A binder for bacterial porphobilinogen deaminase faces a mixed chemical problem. The site combines small and nonpolar side chains on strands, exposed backbone in loops, and scattered charges. Covering nonpolar surface is generally favorable, but any polar group that loses its water needs a new partner.

Target sequence: MLSPLNHKLTEMAVRAERAFLRRLEGGCQVPIAAHASFHEGGLTLAGMVAELDGRNVVRGEVLGSGEEAEELGVRLAEELLARGADNILRNIYGK

Starting minibinder, 83 residues: HRLSAEELKERFESLYERIAEKAKEKGEEYYERAVEFRKIFRSFLERGDLENARFIFAAFLWFAYRRLESGDEIDEEDFRFLQ

Predicted complex (target, then binder):
Amino acid sequence: MLSPLNHKLTEMAVRAERAFLRRLEGGCQVPIAAHASFHEGGLTLAGMVAELDGRNVVRGEVLGSGEEAEELGVRLAEELLARGADNILRNIYGK
Amino acid sequence: HRLSAEELKERFESLYERIAEKAKEKGEEYYERAVEFRKIFRSFLERGDLENARFIFAAFLWFAYRRLESGDEIDEEDFRFLQ
Repeated sequence: MLSPLNHKLTEMAVRAERAFLRRLEGGCQVPIAAHASFHEGGLTLAGMVAELDGRNVVRGEVLGSGEEAEELGVRLAEELLARGADNILRNIYGK
Repeated sequence: HRLSAEELKERFESLYERIAEKAKEKGEEYYERAVEFRKIFRSFLERGDLENARFIFAAFLWFAYRRLESGDEIDEEDFRFLQ
């Protein structure tokens, strides 16, 4: 397994995770989690949007190049929105 | 080798206790993220949703490792969970 301690790999992982969170949060605080991991084929980003009580959960995963870290984050966020994360976020912010 | 609900809770809470102060030192937004991880983790455990609780634990481990640079606070057993 590639070491997650590599500074460059860590930077790419953090950029992907931050882009995902930023795209979904829209400037507010939401129970959203993501983590990136490295493998021989590139960077995998796994993400989750859930209500704080854990009742509604949408999860997803995307693969891509670490050089496209921010695009990977945005892509995962938009896939989760299309799969119902938008409803979860609306419930959190009200109607 | 999957952890039981009790083992998972013990490990998460232990890690949280070890890194909460470091999160505060790094900045208020880091501390708020750590608290948020703990809230949703506990919610999944209360509901018996171990799969999602494990997801949150993995995300929290990587948060501690990468964002807080607190790898020294993470046990080898916790890292095996990520693999």

All structures and binding outcomes here are computed, not measured. The binder meets the target with helices 2 and 3. Each variant makes substitutions in the baseline, the best binder so far.

## Variant 1: E36K and R66K

In helix 2, binder E36 touches target P31. In helix 3, R66 lies against target T10, A13 and V14, forms a salt bridge with E17 and hydrogen-bonds to the A36 backbone. With lysine at both positions, the binder is predicted to match the baseline, which stays. K66 keeps both polar links. K36 gains a hydrogen bond to the target C28 backbone while binder R33 loses one to target I32, possibly an even trade.

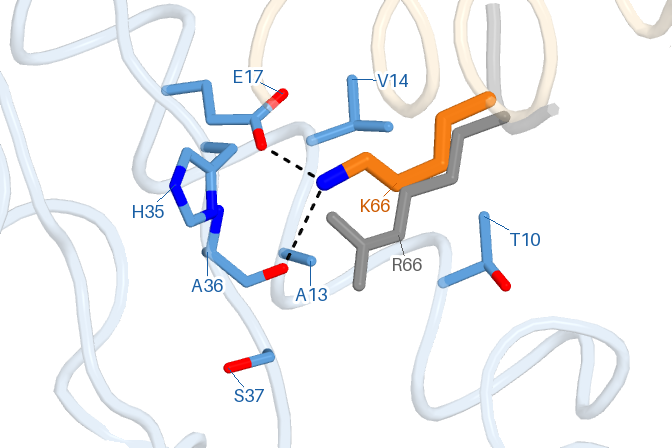
R66K near target T10, E17 and A36, with the old side chain gray, the new one orange and target residues blue. Throughout, dashed lines are the polar contacts of just the one model drawn; a bond that most other predictions lack is treated as absent in the text.

## Variant 2: R47W and Q83W

Binder R47, in helix 2, rests on target G54 and R55, while the terminal Q83 has no steady contact. Together, the tryptophans greatly weaken the predicted association. No reliable pose emerges, so contacts cannot explain the loss.

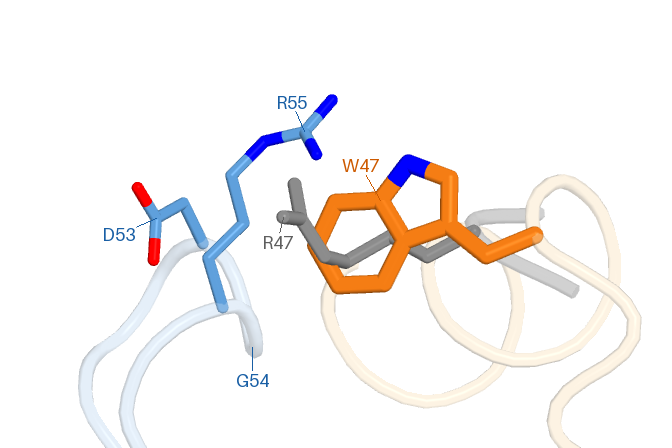
R47W beside target D53, G54 and R55.

## Variant 3: F55Y and R66E

Binder F55, in helix 3, covers target strand residues A33, H35, A46, G47, M48 and R59, and R66 pairs with target E17. The expected effect on affinity is strongly detrimental. The pose is uncertain, but a buried hydroxyl or repulsion between glutamates could contribute.

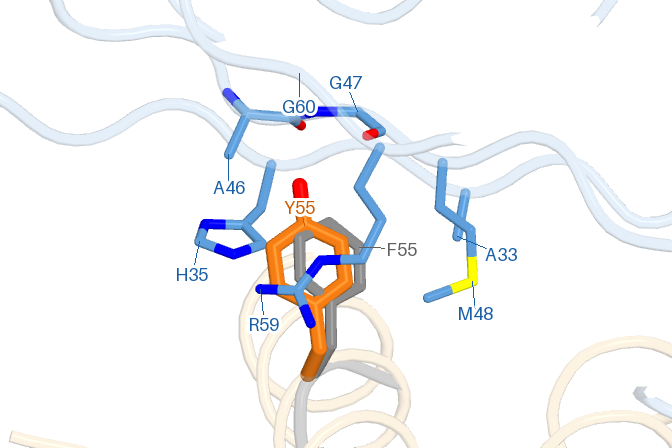
F55Y, overlaid on the earlier pose, among target A33, H35, M48 and R59.

## Variant 4: R66H

Histidine replaces the binder arginine that reaches target E17 and A36. This binder is predicted to underperform the baseline. H66 still touches target T10 and V14 but loses both polar links, probably because it is shorter and mostly uncharged.

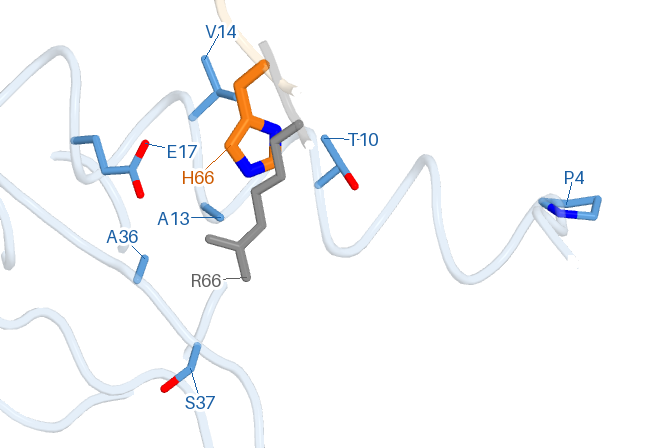
R66H near target T10, V14, E17 and A36.

## Variant 5: N52K and F55R

Binder N52, in helix 3, touches target M48 and hydrogen-bonds to R59, both of which also meet binder F55. The substitutions sharply weaken the modelled association. There is no dependable pose, though added positive charge near target R59 is a plausible cause.

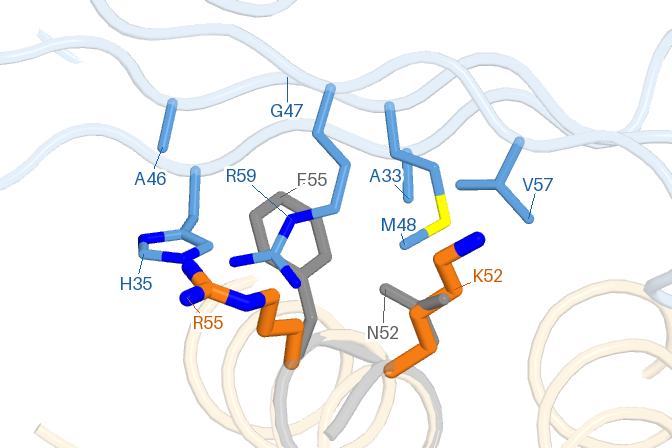
F55R and N52K, overlaid on the earlier pose, near target M48, V57 and R59.

## Variant 6: E36L

Leucine replaces the binder glutamate resting on target P31. The predicted effect on affinity is beneficial, and E36L joins the baseline. L36 lies along target Q29, V30 and P31. This largely nonpolar stretch of loop probably suits a hydrocarbon better than a charge, which is costly to pull from water.

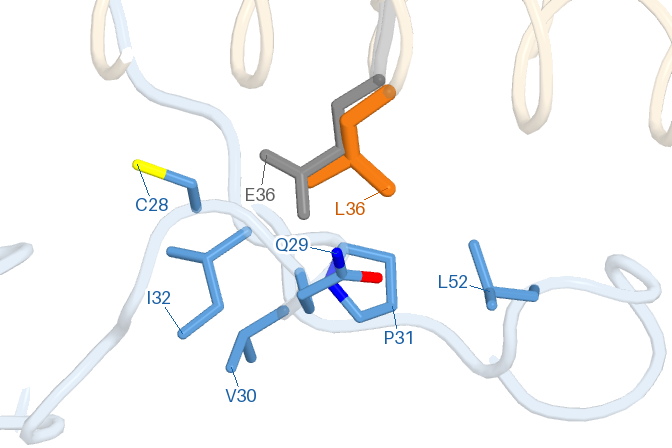
E36L against target Q29, V30 and P31.

## Variant 7: R47H and F55T

Binder R47 now hydrogen-bonds to the target G54 backbone, and F55 spans the target's strands. The substituted binder is predicted to fall far short of the baseline and cannot be placed reliably. Threonine may be too small to stand in for the ring, but R47H could also contribute.

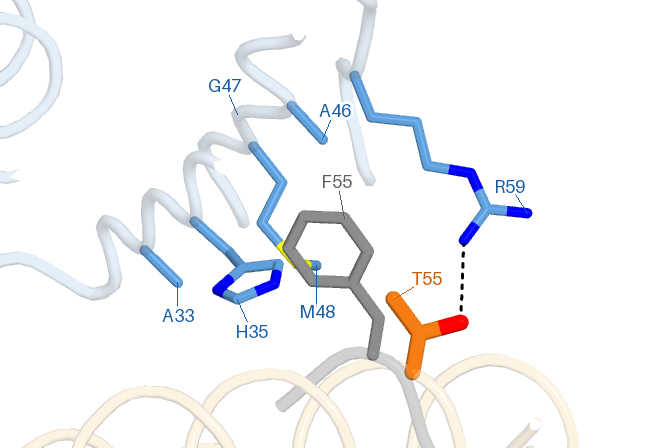
F55T among target A33, H35, M48 and R59.

## Variant 8: N52K

Lysine replaces the binder asparagine that bonds to target R59, this time alone. Relative to the baseline, it greatly weakens the predicted association. Without a trustworthy pose, the likeliest reading is that charge repulsion replaces a hydrogen bond.

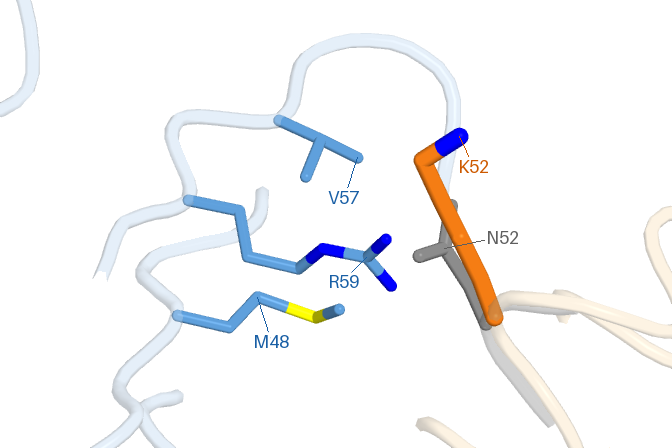
N52K near target M48, V57 and R59.

## Variant 9: I40M and A59S

Binder I40, in helix 2, touches target L52, while A59, in helix 3, only grazes target A33, A34 and H35. The computed effect on affinity is favorable, and both substitutions carry forward. M40 contacts target P31 instead, and S59 hydrogen-bonds to target H35, although binder R47 loses its backbone bond. Either the flexible methionine or the new hydroxyl could explain the gain.

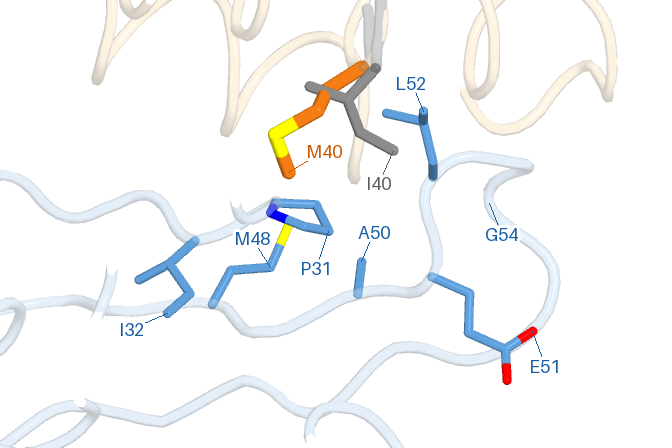
I40M near target P31, M48 and L52.

## Variant 10: A58T and R67Y

In helix 3, binder A58 brushes target H35, and R67 lies on target V14 and the similarly charged R18. This binder is predicted to outbind the baseline and replaces it. T58 settles against target H35, while Y67 keeps the old packing and hydrogen-bonds to target E17. Fuller packing and relief of repulsion may both help.

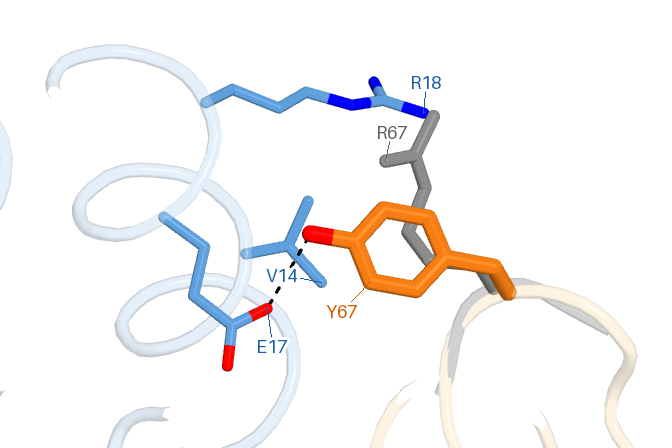
R67Y beside target V14, E17 and R18.

## Variant 11: R66H and S70A

Binder R66 still links target E17 and A36, while loop residue S70 has no lasting contact. The pair weakens the modelled association. A70 also stays unengaged, so the loss of both polar links at H66 is the likelier cause.

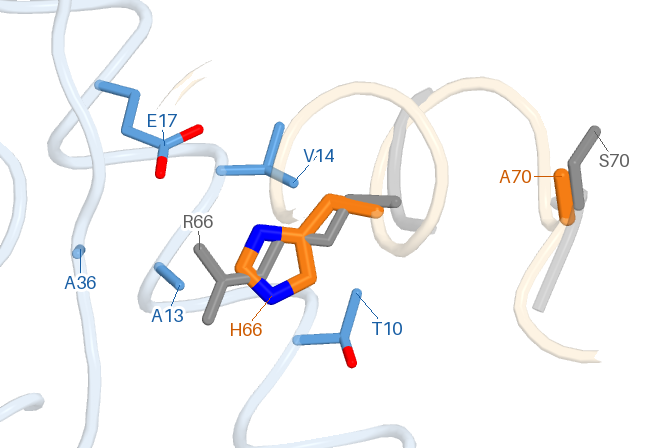
R66H and S70A, with target T10, V14, E17 and A36.

## Variant 12: T58L and Y67R

Binder T58 touches target H35, and Y67 bonds to target E17. Little effect on affinity is expected, and the baseline stays. L58 keeps its contact, while R67 loses the bond and again sits near target R18. Leucine may offset that cost, or tyrosine may matter less than its contacts suggest.

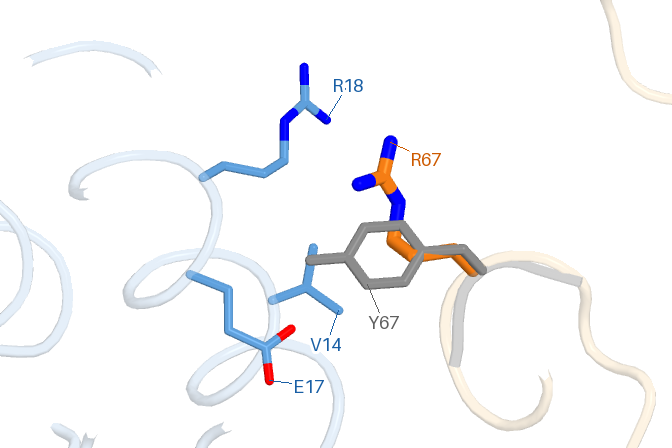
Y67R beside target V14, E17 and R18.

## Variant 13: R66H

Histidine alone replaces the current baseline's arginine, which bonds to target E17 and A36. The binder is predicted to trail the baseline. Both links vanish again, and a new contact between binder W62 and target S37 apparently cannot compensate.

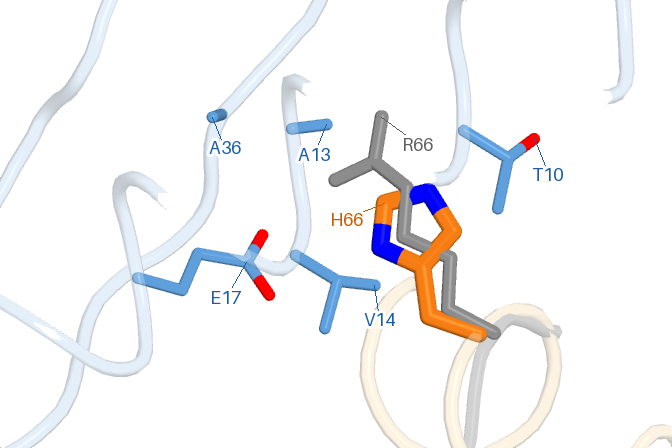
R66H near target T10, V14, E17 and A36.

## Variant 14: S43T and F55E

Binder S43, in helix 2, hydrogen-bonds to the target L52 backbone, and F55 covers the target's strands. The substitutions weaken the predicted association. T43 loses the bond. E55 forms a salt bridge with target R59 but leaves A33, H35, A46 and G47, so the charge pair seems insufficient to repay the losses.

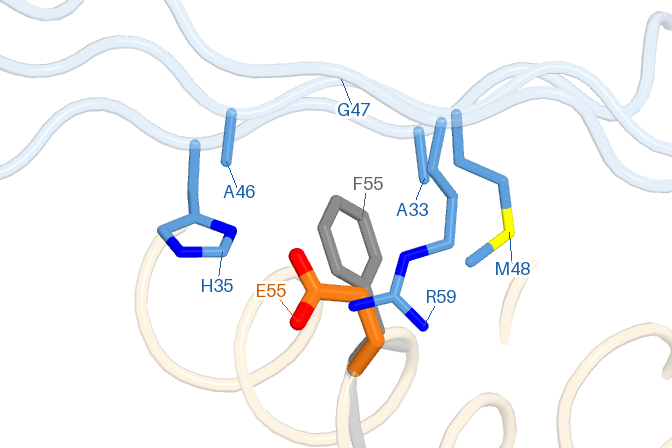
F55E among target A33, H35, M48 and R59.

## Variant 15: L36E and F55R

Binder L36 lines target Q29, V30 and P31, and F55 reaches from target A33 to R59. The expected effect on affinity is severely detrimental. E36 keeps the loop contacts, but R55 retains only target M48 and R59, and binder E51 and N52 lose their bonds to that arginine. Repulsion probably compounds the lost packing, and reversing E36L may add to the cost.

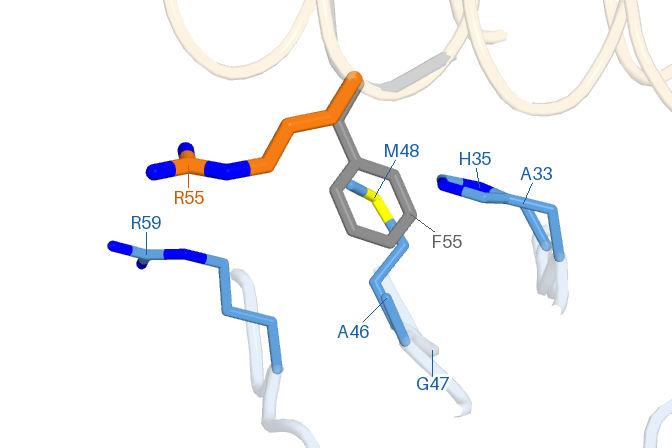
F55R among target A33, H35, M48 and R59.

## Variant 16: L36M and I56W

Binder L36 follows the target loop around P31, and I56, in helix 3, touches target M48. This binder is predicted to roughly equal the baseline, which stays. M36 adds target L52, and W56 adds target P31, I32 and A33. The contacts do not explain why broader packing brings no gain.

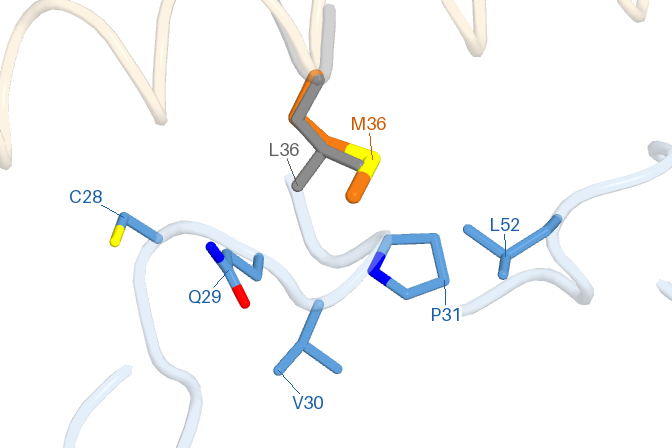
L36M beside target Q29, V30, P31 and L52.

## Variant 17: R38Q and R66L

Binder R38, in helix 2, has no steady target partner, while R66 bonds to target E17 and A36. The pair weakens the computed association. Q38 remains unengaged, and L66 touches only target T10, which again points to the missing polar links.

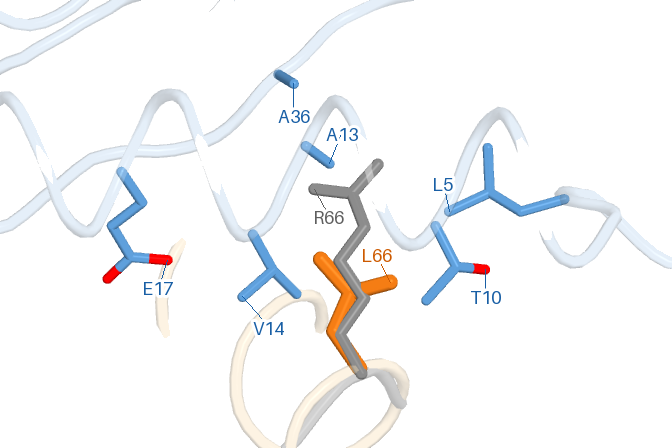
R66L near target T10, V14, E17 and A36.

## Variant 18: D72E

Glutamate replaces binder D72, a loop residue with no stable target contact. Essentially no effect on affinity is expected, and the baseline stays. E72 keeps the charge and also stays off the target, presumably leaving the interface undisturbed.

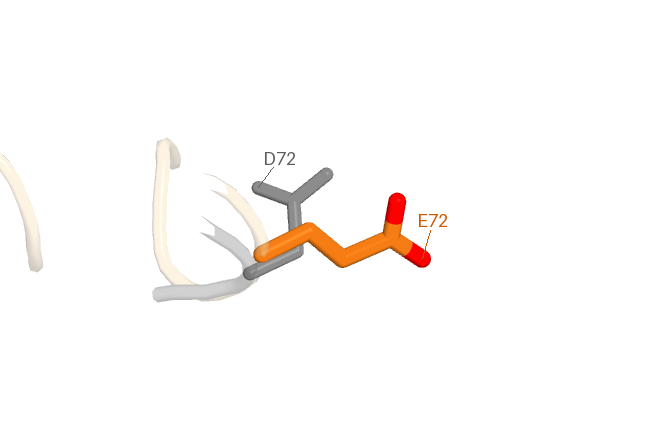
D72E, with no target residue close enough to draw.

## What this target wants

The best design is variant 10, carrying E36L, I40M, A58T, A59S and R67Y. It is predicted to bind far better than the start, with a confidently modelled interface.

Final sequence: HRLSAEELKERFESLYERIAEKAKEKGEEYYERAVLFRKMFRSFLERGDLENARFIFTSFLWFAYRYLESGDEIDEEDFRFLQ

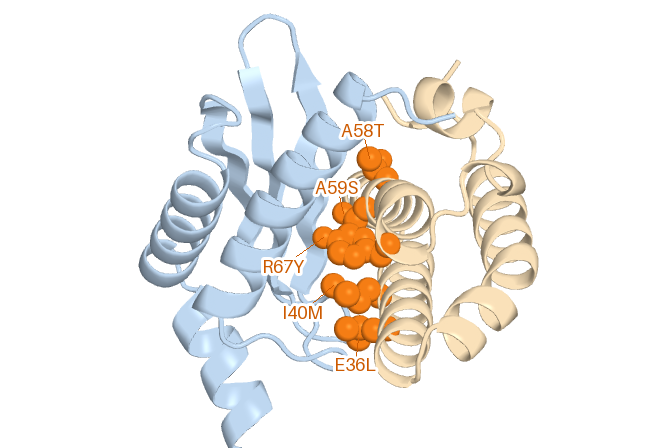
The final complex, with the target pale blue, the binder pale orange and side chains that differ from the start as orange spheres.

The predictions favor an interface built around binder helix 3. Phenylalanine at 55 covers the target's strands, while E51 and the neutral N52 engage target R59. Position 66 calls for a long, positive side chain that reaches target E17 and the A36 backbone: arginine, or probably lysine.

Around that core, they favor a nonpolar residue at binder position 36, against the target's P31 loop. Binder M40 with S59, and T58 with Y67, are favored as pairs, so individual credit is uncertain. Binder R33, S43, F44, R47 and W62 also contact the target, though none is tested alone.

The predictions argue against positive charge near target R59, against giving up the plain aromatic ring at binder position 55 (always changed alongside another residue), and against shorter neutral or acidic residues at 66. Extra contact alone does not guarantee better predicted binding.